Nanobody substitutions against an ArnR1-like winged helix-turn-helix protein

A binder at this site had to cover exposed hydrophobic and aromatic side chains while accommodating the arginines and hydrogen-bonding groups among them, on a surface formed by both helices and strands. The target was an ArnR1-like winged helix-turn-helix domain-containing protein from Archaeoglobales. All structures and binding effects described here were computed, and none was measured.

Target sequence: MPKKEKKSVLDYLDSYALQIMKPLKNGETTYSDLMIKSKLVRSNFNKRLGELLKLKLVRVAYSESKRRPFYSLTPAGKRILELLEEIERVYSEQVGELVNKQ

Starting nanobody (VHH) sequence: QVQLVESGGGLVQAGGSLRLSCAASGRTSSINAMGWFRQAPGKEREIVGAILLVVGLTYYADSVRGRVTISRDYAQNTVYLQMNSLKPEDTAVYYCAASPDLPGGGDEFLGGVDYWGQGTQVTVSS

The predicted pose of the binder on its target:
Amino acid sequence: MPKKEKKSVLDYLDSYALQIMKPLKNGETTYSDLMIKSKLVRSNFNKRLGELLKLKLVRVAYSESKRRPFYSLTPAGKRILELLEEIERVYSEQVGELVNKQ
Amino acid sequence: QVQLVESGGGLVQAGGSLRLSCAASGRTSSINAMGWFRQAPGKEREIVGAILLVVGLTYYADSVRGRVTISRDYAQNTVYLQMNSLKPEDTAVYYCAASPDLPGGGDEFLGGVDYWGQGTQVTVSS
């Protein structure tokens, strides 16, 4: 049996990942609030959130005071989100500006 | 297309211990959360505890906190509920539950359960 191909973290860092990670910039949130803020349908949300947890870009911890799990960015997740947002900014400034000047 | 089979229920004296098992089979790779619920006669079904399989996070209802532990045997797709210091109030049918979703805790998990086991009776005598 051939071994499973090793995937790059980049295979998982698309617009759906950004839609989940951006709401977490300002702190932890619940599952329900994160899904709402992500604007993803449940199936896409669950799949991508699970992948972000496996990649350790998002973490989950149980809040004893609120009796439910809370989600947040890890240090790596925060750094990667910053880089992804910079990629979007550069594209908008360099390519979007060129298209607009036509 | 997931089957859940509970085992380990029975009669035990107050103060005793019991370990429940839940073996999952079928398309188990799509399951992201598993948990244990219980229902006493005339009462609503309530969560006992859950595990988020992706990260191994466990959490428990207040009524059992400190007395139960959920663990898993990843190689055999089996989740366990270890119950200690059992009380007559713990008498109930215990259900294994599984969901492909990553729901929140407690009642949010209940609303997202796709698969239930048949249940196993736990009776704690005084």

Residues are numbered sequentially along each chain, without an antibody numbering scheme. In the starting model, the binder's CDR2 lay against target L53, K54, V60, A61, Y62 and P69, and its framework formed salt bridges with target E64 and R67. CDR3 reached target S32, R42, N46, L49 and R68. Each candidate was made from, and compared with, the best design up to that point, called the template.

Candidate 1 carried P103G in CDR3, and the predicted effect was positive. The proline had only grazed target Y31 and Y71, and the glycine stayed in similarly light contact with these and P69. Binder D101 stopped packing against target R42, and binder E108 lost its salt bridge to target R68. The contacts did not explain the gain, though removing the proline ring may have let the loop settle more comfortably. This candidate became the template.

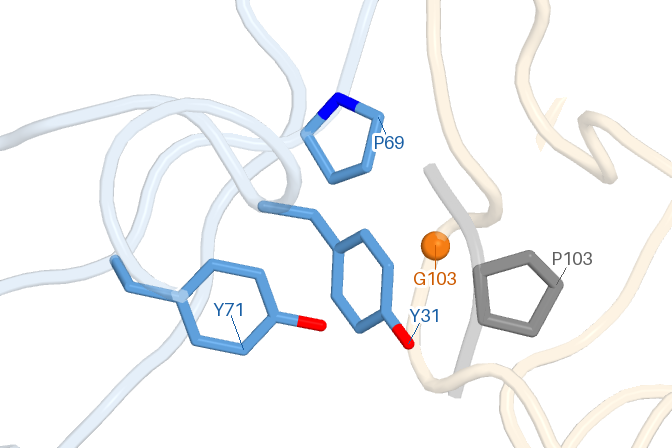
P103G beside target Y31, P69 and Y71, with the old side chain in gray, the new one in orange and target residues in blue. The close-ups each come from a single predicted structure, whose polar contacts are dashed; the text goes by what most predictions agree on, which may be fewer bonds.

Candidate 2 made the CDR3 substitution D101G, with a strongly negative predicted effect. The aspartate had rested against target Y31, hydrogen-bonded to Y31 and N46, and formed a salt bridge with R42. With glycine, the binder could not be placed reliably, which suggested that the carboxylate anchored this version of the loop. The template was unchanged.

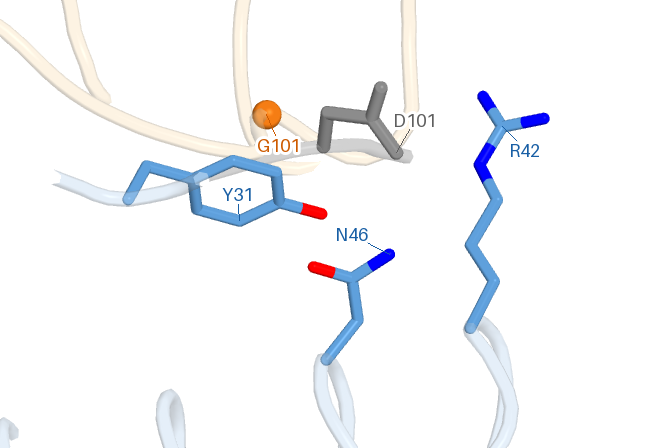
D101G, with the variant overlaid on the template's pose, near target Y31, R42 and N46.

Candidate 3 combined P100E, D101G and L102F in CDR3. Its predicted effect was strongly positive. Binder position 100 kept its backbone hydrogen bond to target N46, while G101 only skimmed the aspartate's former partners. Like the leucine, F102 packed against target Y31, N46, L49 and L53, and it also reached G50. It kept a backbone hydrogen bond to target Y71 but lost the one to N46. Elsewhere, binder Y59 gained packing against target P69, and binder S99 and E108 gained hydrogen bonds to target R42 and the S32 backbone, respectively. The aromatic ring may have covered the helix face well enough to make the aspartate dispensable, but its contribution was not isolated. All three substitutions were carried forward.

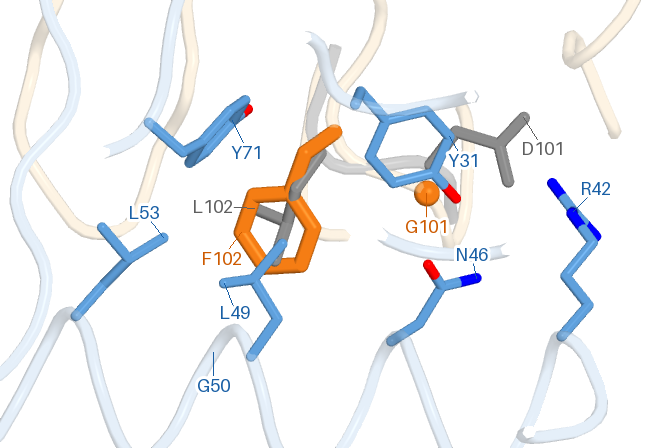
L102F and D101G with target Y31, R42, N46, L49, G50, L53 and Y71.

For candidate 4, G104S in CDR3, the predicted effect was strongly negative. The glycine had brushed target R68 and P69, and the serine added only faint contact with target Y31 and S32. Binder E108 lost its hydrogen bond to the target S32 backbone, and binder R65 came close to the like charge of target R67. The hydroxyl seemed to disturb its surroundings without finding a partner, and the candidate was dropped.

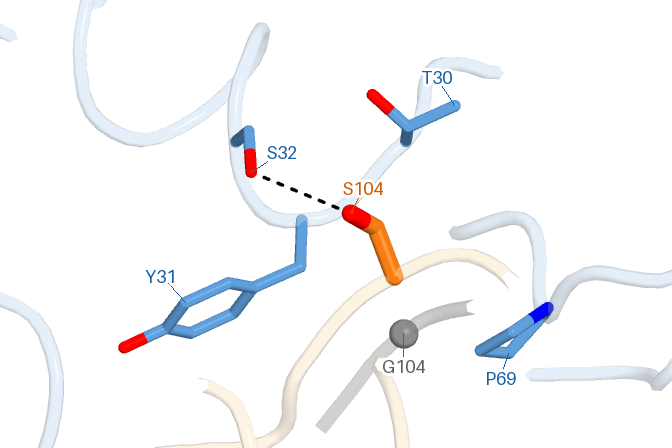
G104S with target T30, Y31, S32 and P69.

Candidate 5 joined L53V in the binder's CDR2 to the CDR3 reversions E100P, G101D and G103P, and the predicted effect was negative by a wide margin. Binder position 53 had no lasting target contact with either residue, P100 kept the backbone bond to target N46, and P103 merely grazed target P69. D101 recovered its bonds to target Y31, R42 and N46. However, binder S99 and G112 lost their hydrogen bonds to target R42, and binder E108 lost its bond to the target S32 backbone. Keeping F102 was evidently not enough to preserve the earlier gain in this setting. The template stayed in place.

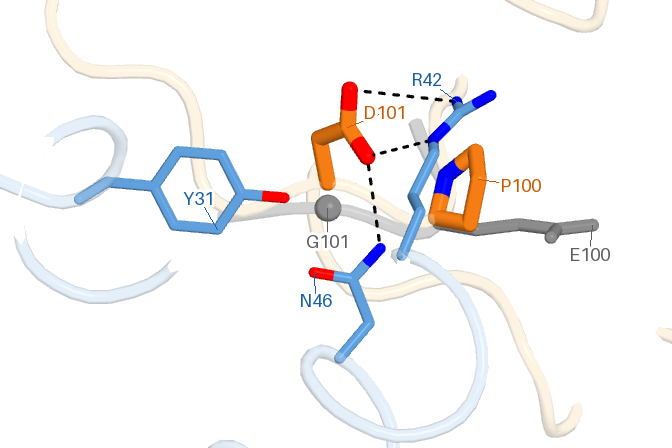
G101D and E100P with target Y31, R42 and N46.

Candidate 6 brought together A33S in CDR1, L52I in CDR2, and G104S and G106A in CDR3. The predicted effect was positive. Binder positions 33 and 106 made no stable target contact before or after, and I52 lay against target V60 as the leucine had. This time S104 hydrogen-bonded to the target Y31 backbone, used its own backbone to bond to target R68, and packed against P69 and Y71. Binder L57 also reached target P69, and binder R65 gained packing and a hydrogen bond with target Y62. Since G104S alone had been unfavorable, one or more of its companions probably helped position the serine. All four substitutions entered the template.

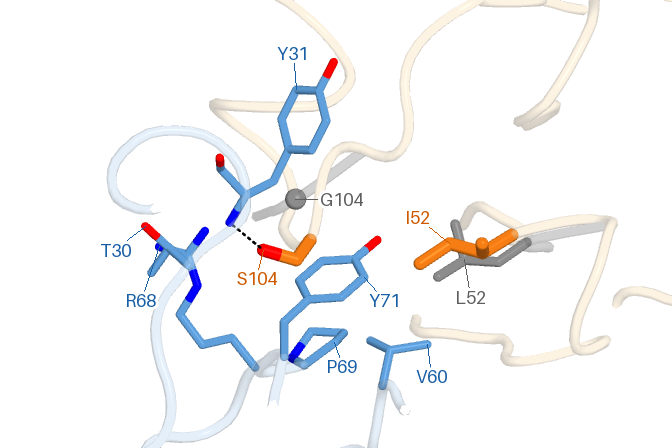
G104S and L52I with target T30, Y31, V60, R68, P69 and Y71.

In candidate 7, the CDR3 substitutions G101D, F102L and G111D had a negative predicted effect. D101 again bonded to target Y31, R42 and N46, whereas D111 found no steady partner. L102 no longer covered target G50, and its backbone bond moved from target Y71 to N46. Binder G103 picked up a bond to target Y71, but binder S104 traded its bond to target Y31 for packing, and the new packing by binder L57 and R65 disappeared. The restored salt bridge apparently could not offset the other changes, and none was kept.

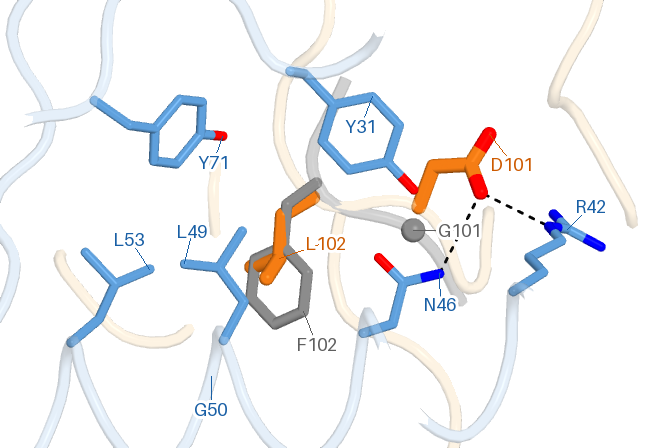
F102L and G101D with target Y31, R42, N46, L49, G50, L53 and Y71.

Candidate 8 reversed a CDR3 charge with E100K, and the predicted effect was essentially neutral. Both residues hydrogen-bonded to target N46 through the backbone, which probably explained why the side chain's charge mattered so little. The template retained E100.

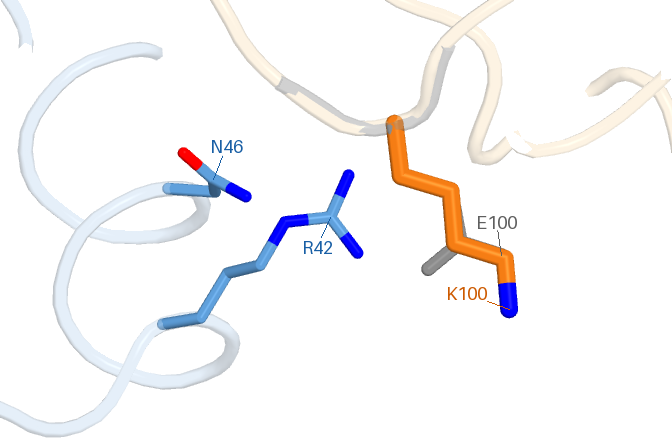
E100K with target R42 and N46.

Candidate 9 carried G103L, G105R and D114N in CDR3, which together gave a large negative predicted effect. L103 lost the glycine's light contact with target Y31. Where G105 had only brushed target R68 and P69, R105 pressed against R68 and brought two positive charges together. N114 gave up the salt bridge to target R42. Binder F102 and S104 also lost their hydrogen bonds to target Y71 and Y31, respectively, although binder N32 gained one to the target N46 backbone. A poorer charge match with the two target arginines was a plausible cause. The candidate was set aside.

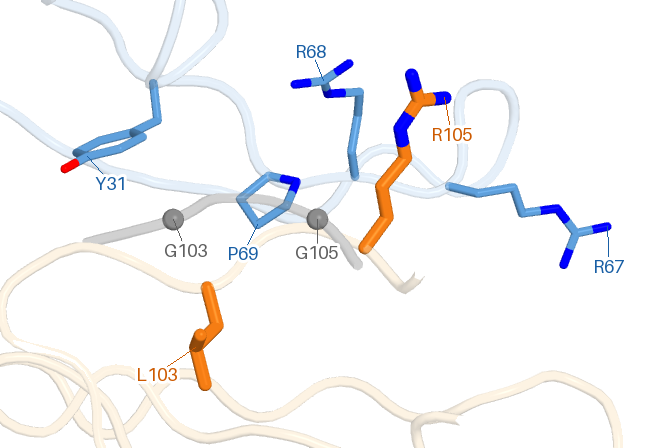
G105R and G103L with target Y31, R67, R68 and P69.

With E108R in CDR3, candidate 10 showed a negative predicted effect. The glutamate had hydrogen-bonded to target T30, S32 and the backbone of Y31 and S32, and had formed a salt bridge with target R68. The arginine held no stable target contact, and binder R65 let go of target Y62. A carboxylate can accept hydrogen bonds and pair with a nearby cation, roles that arginine was poorly suited to fill. E108 was kept.

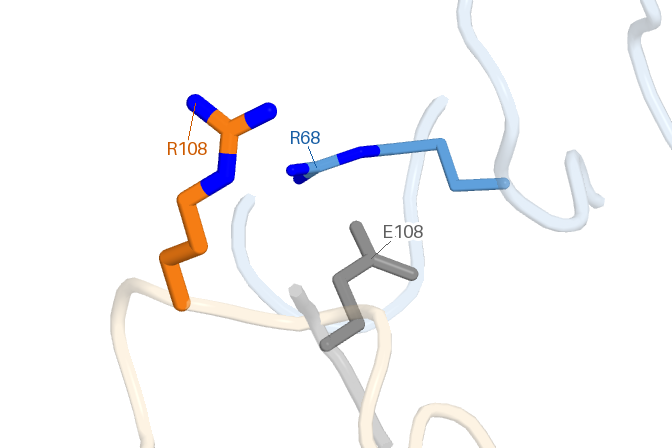
E108R near target R68, with the earlier binder overlaid on the new pose.

Candidate 11 combined Y59F in CDR2 with F102W, G103T and S104P in CDR3. Here the predicted effect was strongly negative. F59 preserved the packing against target Y62 and P69, W102 kept the phenylalanine's contacts and added a hydrogen bond to the target N46 backbone, and T103 reached target P69. P104, however, lost all the serine's contacts. Proline has neither a hydroxyl nor a backbone NH and restricts loop shape, making it a likely contributor, though the four effects could not be separated. The template was unchanged.

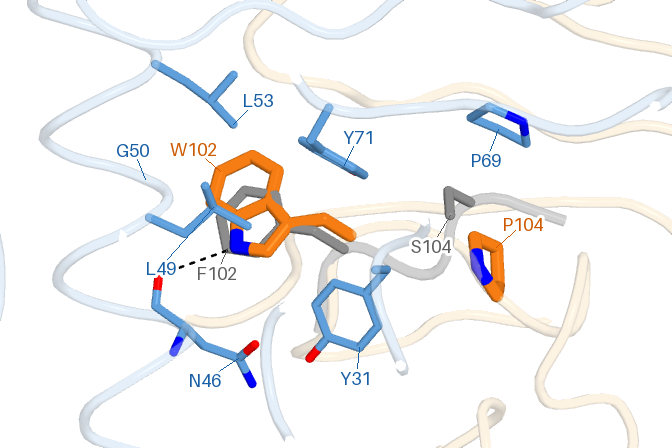
F102W and S104P with target Y31, N46, L49, G50, L53, P69 and Y71.

The single CDR3 substitution in candidate 12, G105Y, had a strongly negative predicted effect. The tyrosine packed against target R68 and P69, which the glycine had only skimmed. Its binder neighbor S104 lost its hydrogen bonds to target Y31 and R68 and its packing against P69. The ring appeared to gain its contacts by displacing the serine, and G105 was retained.

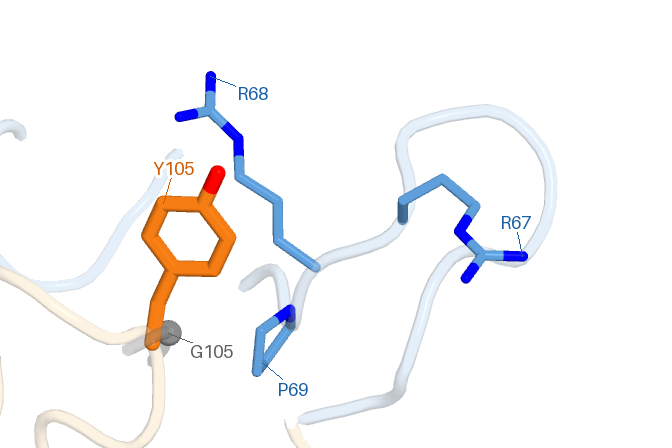
G105Y with target R67, R68 and P69.

Candidate 13 introduced I52K and L57F in CDR2 with S104R and G112N in CDR3, and the predicted effect was heavily negative. In the template, binder I52 and L57 had together covered target V60, A61 and P69, S104 had bonded to target Y31 and R68, and the G112 backbone had bonded to target R42. The variant yielded no dependable binding geometry, so its contacts could not be read. Positive charges facing a hydrophobic strand and an arginine may have contributed. Nothing was carried forward.

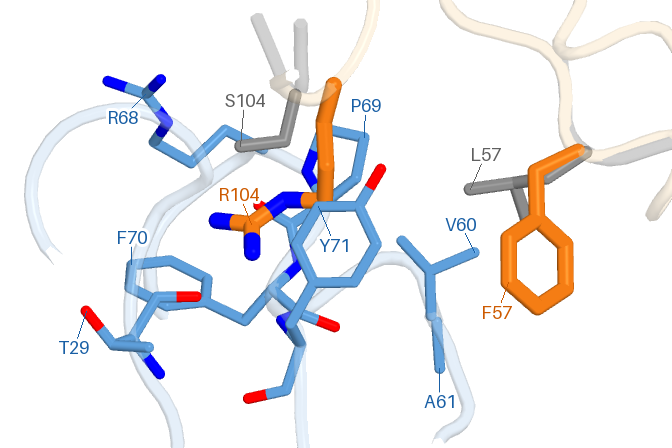
S104R and L57F, with the variant overlaid on the template's pose, near target T29, V60, A61, R68, P69, F70 and Y71.

For candidate 14, with G103N, S104K and D114E in CDR3, the predicted effect was strongly negative. N103 touched the target only lightly, as the glycine had, and E114 preserved the salt bridge to target R42. K104 lay against target Y31 without the serine's hydrogen bonds and placed its charge near R42. Binder L57 and R65 lost contact with target P69 and Y62, respectively. The lysine offered the clearest chemical explanation, although it was not tested alone. The template stood.

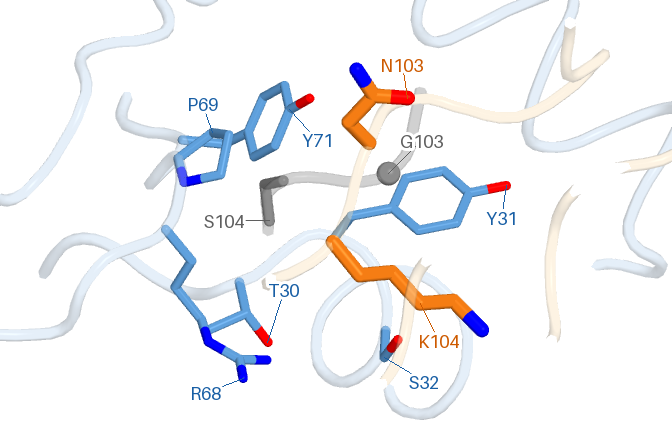
S104K and G103N with target T30, Y31, S32, R68, P69 and Y71.

Candidate 15 paired V55M in CDR2 with F102L, S104L and D114N in CDR3, giving a large negative predicted effect. M55 contacted target V60 where the valine had met target L53. L102 lost the packing against target N46 and G50, L104 kept only that against P69, and N114 lost the salt bridge to target R42. Binder V54, L57 and Y59 lost packing too. The damage seemed to be spread over both loops, and the candidate was discarded.

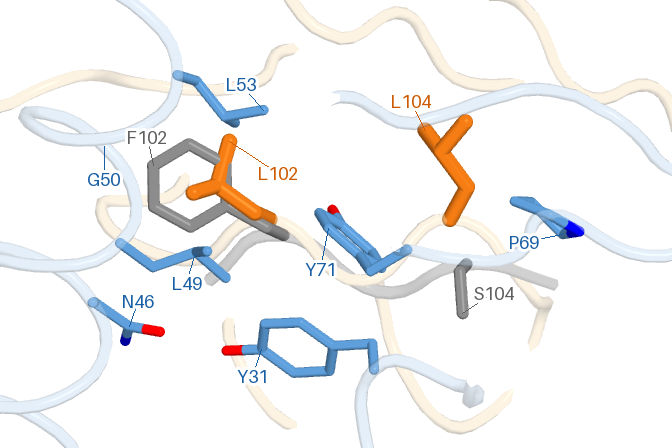
F102L and S104L with target Y31, N46, L49, G50, L53, P69 and Y71.

Candidate 16 added a methyl group to CDR3 through G101A, and its predicted effect was negative. The alanine packed against target Y31, where the glycine had sat loosely by Y31, R42 and N46. Binder I52 replaced L57 against target P69, and binder R65 lost its hydrogen bond and packing with target Y62. Even this small side chain may have shifted how the binder sat, and G101 was kept.

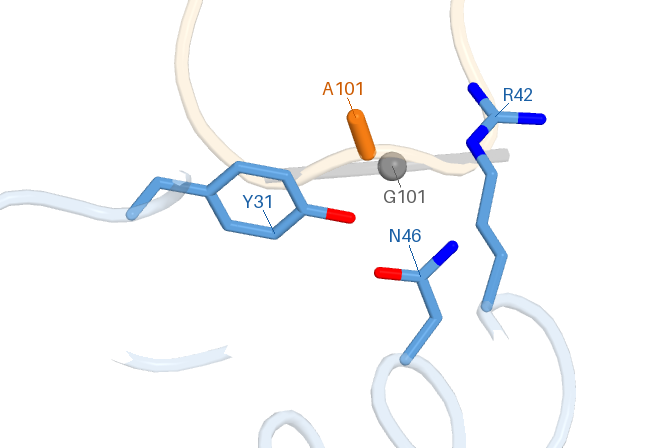
G101A with target Y31, R42 and N46.

The best design overall was candidate 6, which carried A33S, L52I, P100E, D101G, L102F, P103G, G104S and G106A. Relative to the starting nanobody, the combined predicted effect was strongly positive, and the interface was modelled with confidence.

Final sequence: QVQLVESGGGLVQAGGSLRLSCAASGRTSSINSMGWFRQAPGKEREIVGAIILVVGLTYYADSVRGRVTISRDYAQNTVYLQMNSLKPEDTAVYYCAASEGFGSGADEFLGGVDYWGQGTQVTVSS

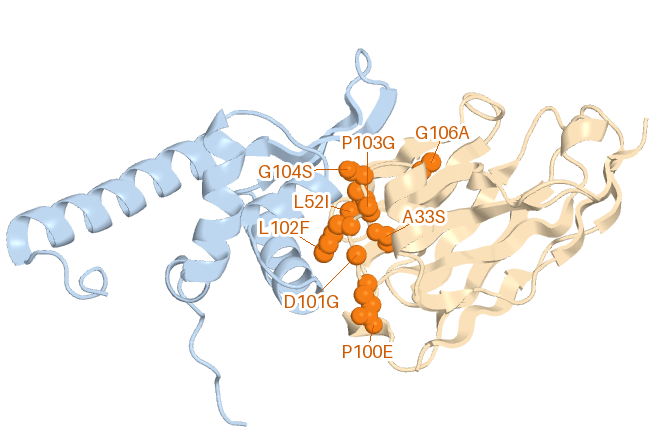
The whole final complex, with the target in pale blue, the binder in pale orange and side chains that differ from the start as orange spheres.

The predictions favored a binder with hydrophobic CDR2 residues (I52, V54, V55, L57 and Y59) over target L53, V60, Y62 and P69, flanked by framework D62 and R65 paired with target R67 and E64. In CDR3, they favored phenylalanine at 102 against the target helix from N46 to L53, with glycines at 101, 103 and 105 and a small hydrogen-bonding serine at 104. G101 and S104 depended on context, since each was unfavorable when introduced alone and entered the template only with other substitutions. Acidic side chains suited the target's arginines, with binder D107 and E108 facing target R68 and binder D114 facing target R42, while binder position 100 accepted either charge. The predictions argued against arginine at 108, an added methyl at 101 and a bulky ring at 105, and, less directly, against proline or large residues at 104, loss of the acid at 114 and new positive charges close to target R42 or R68.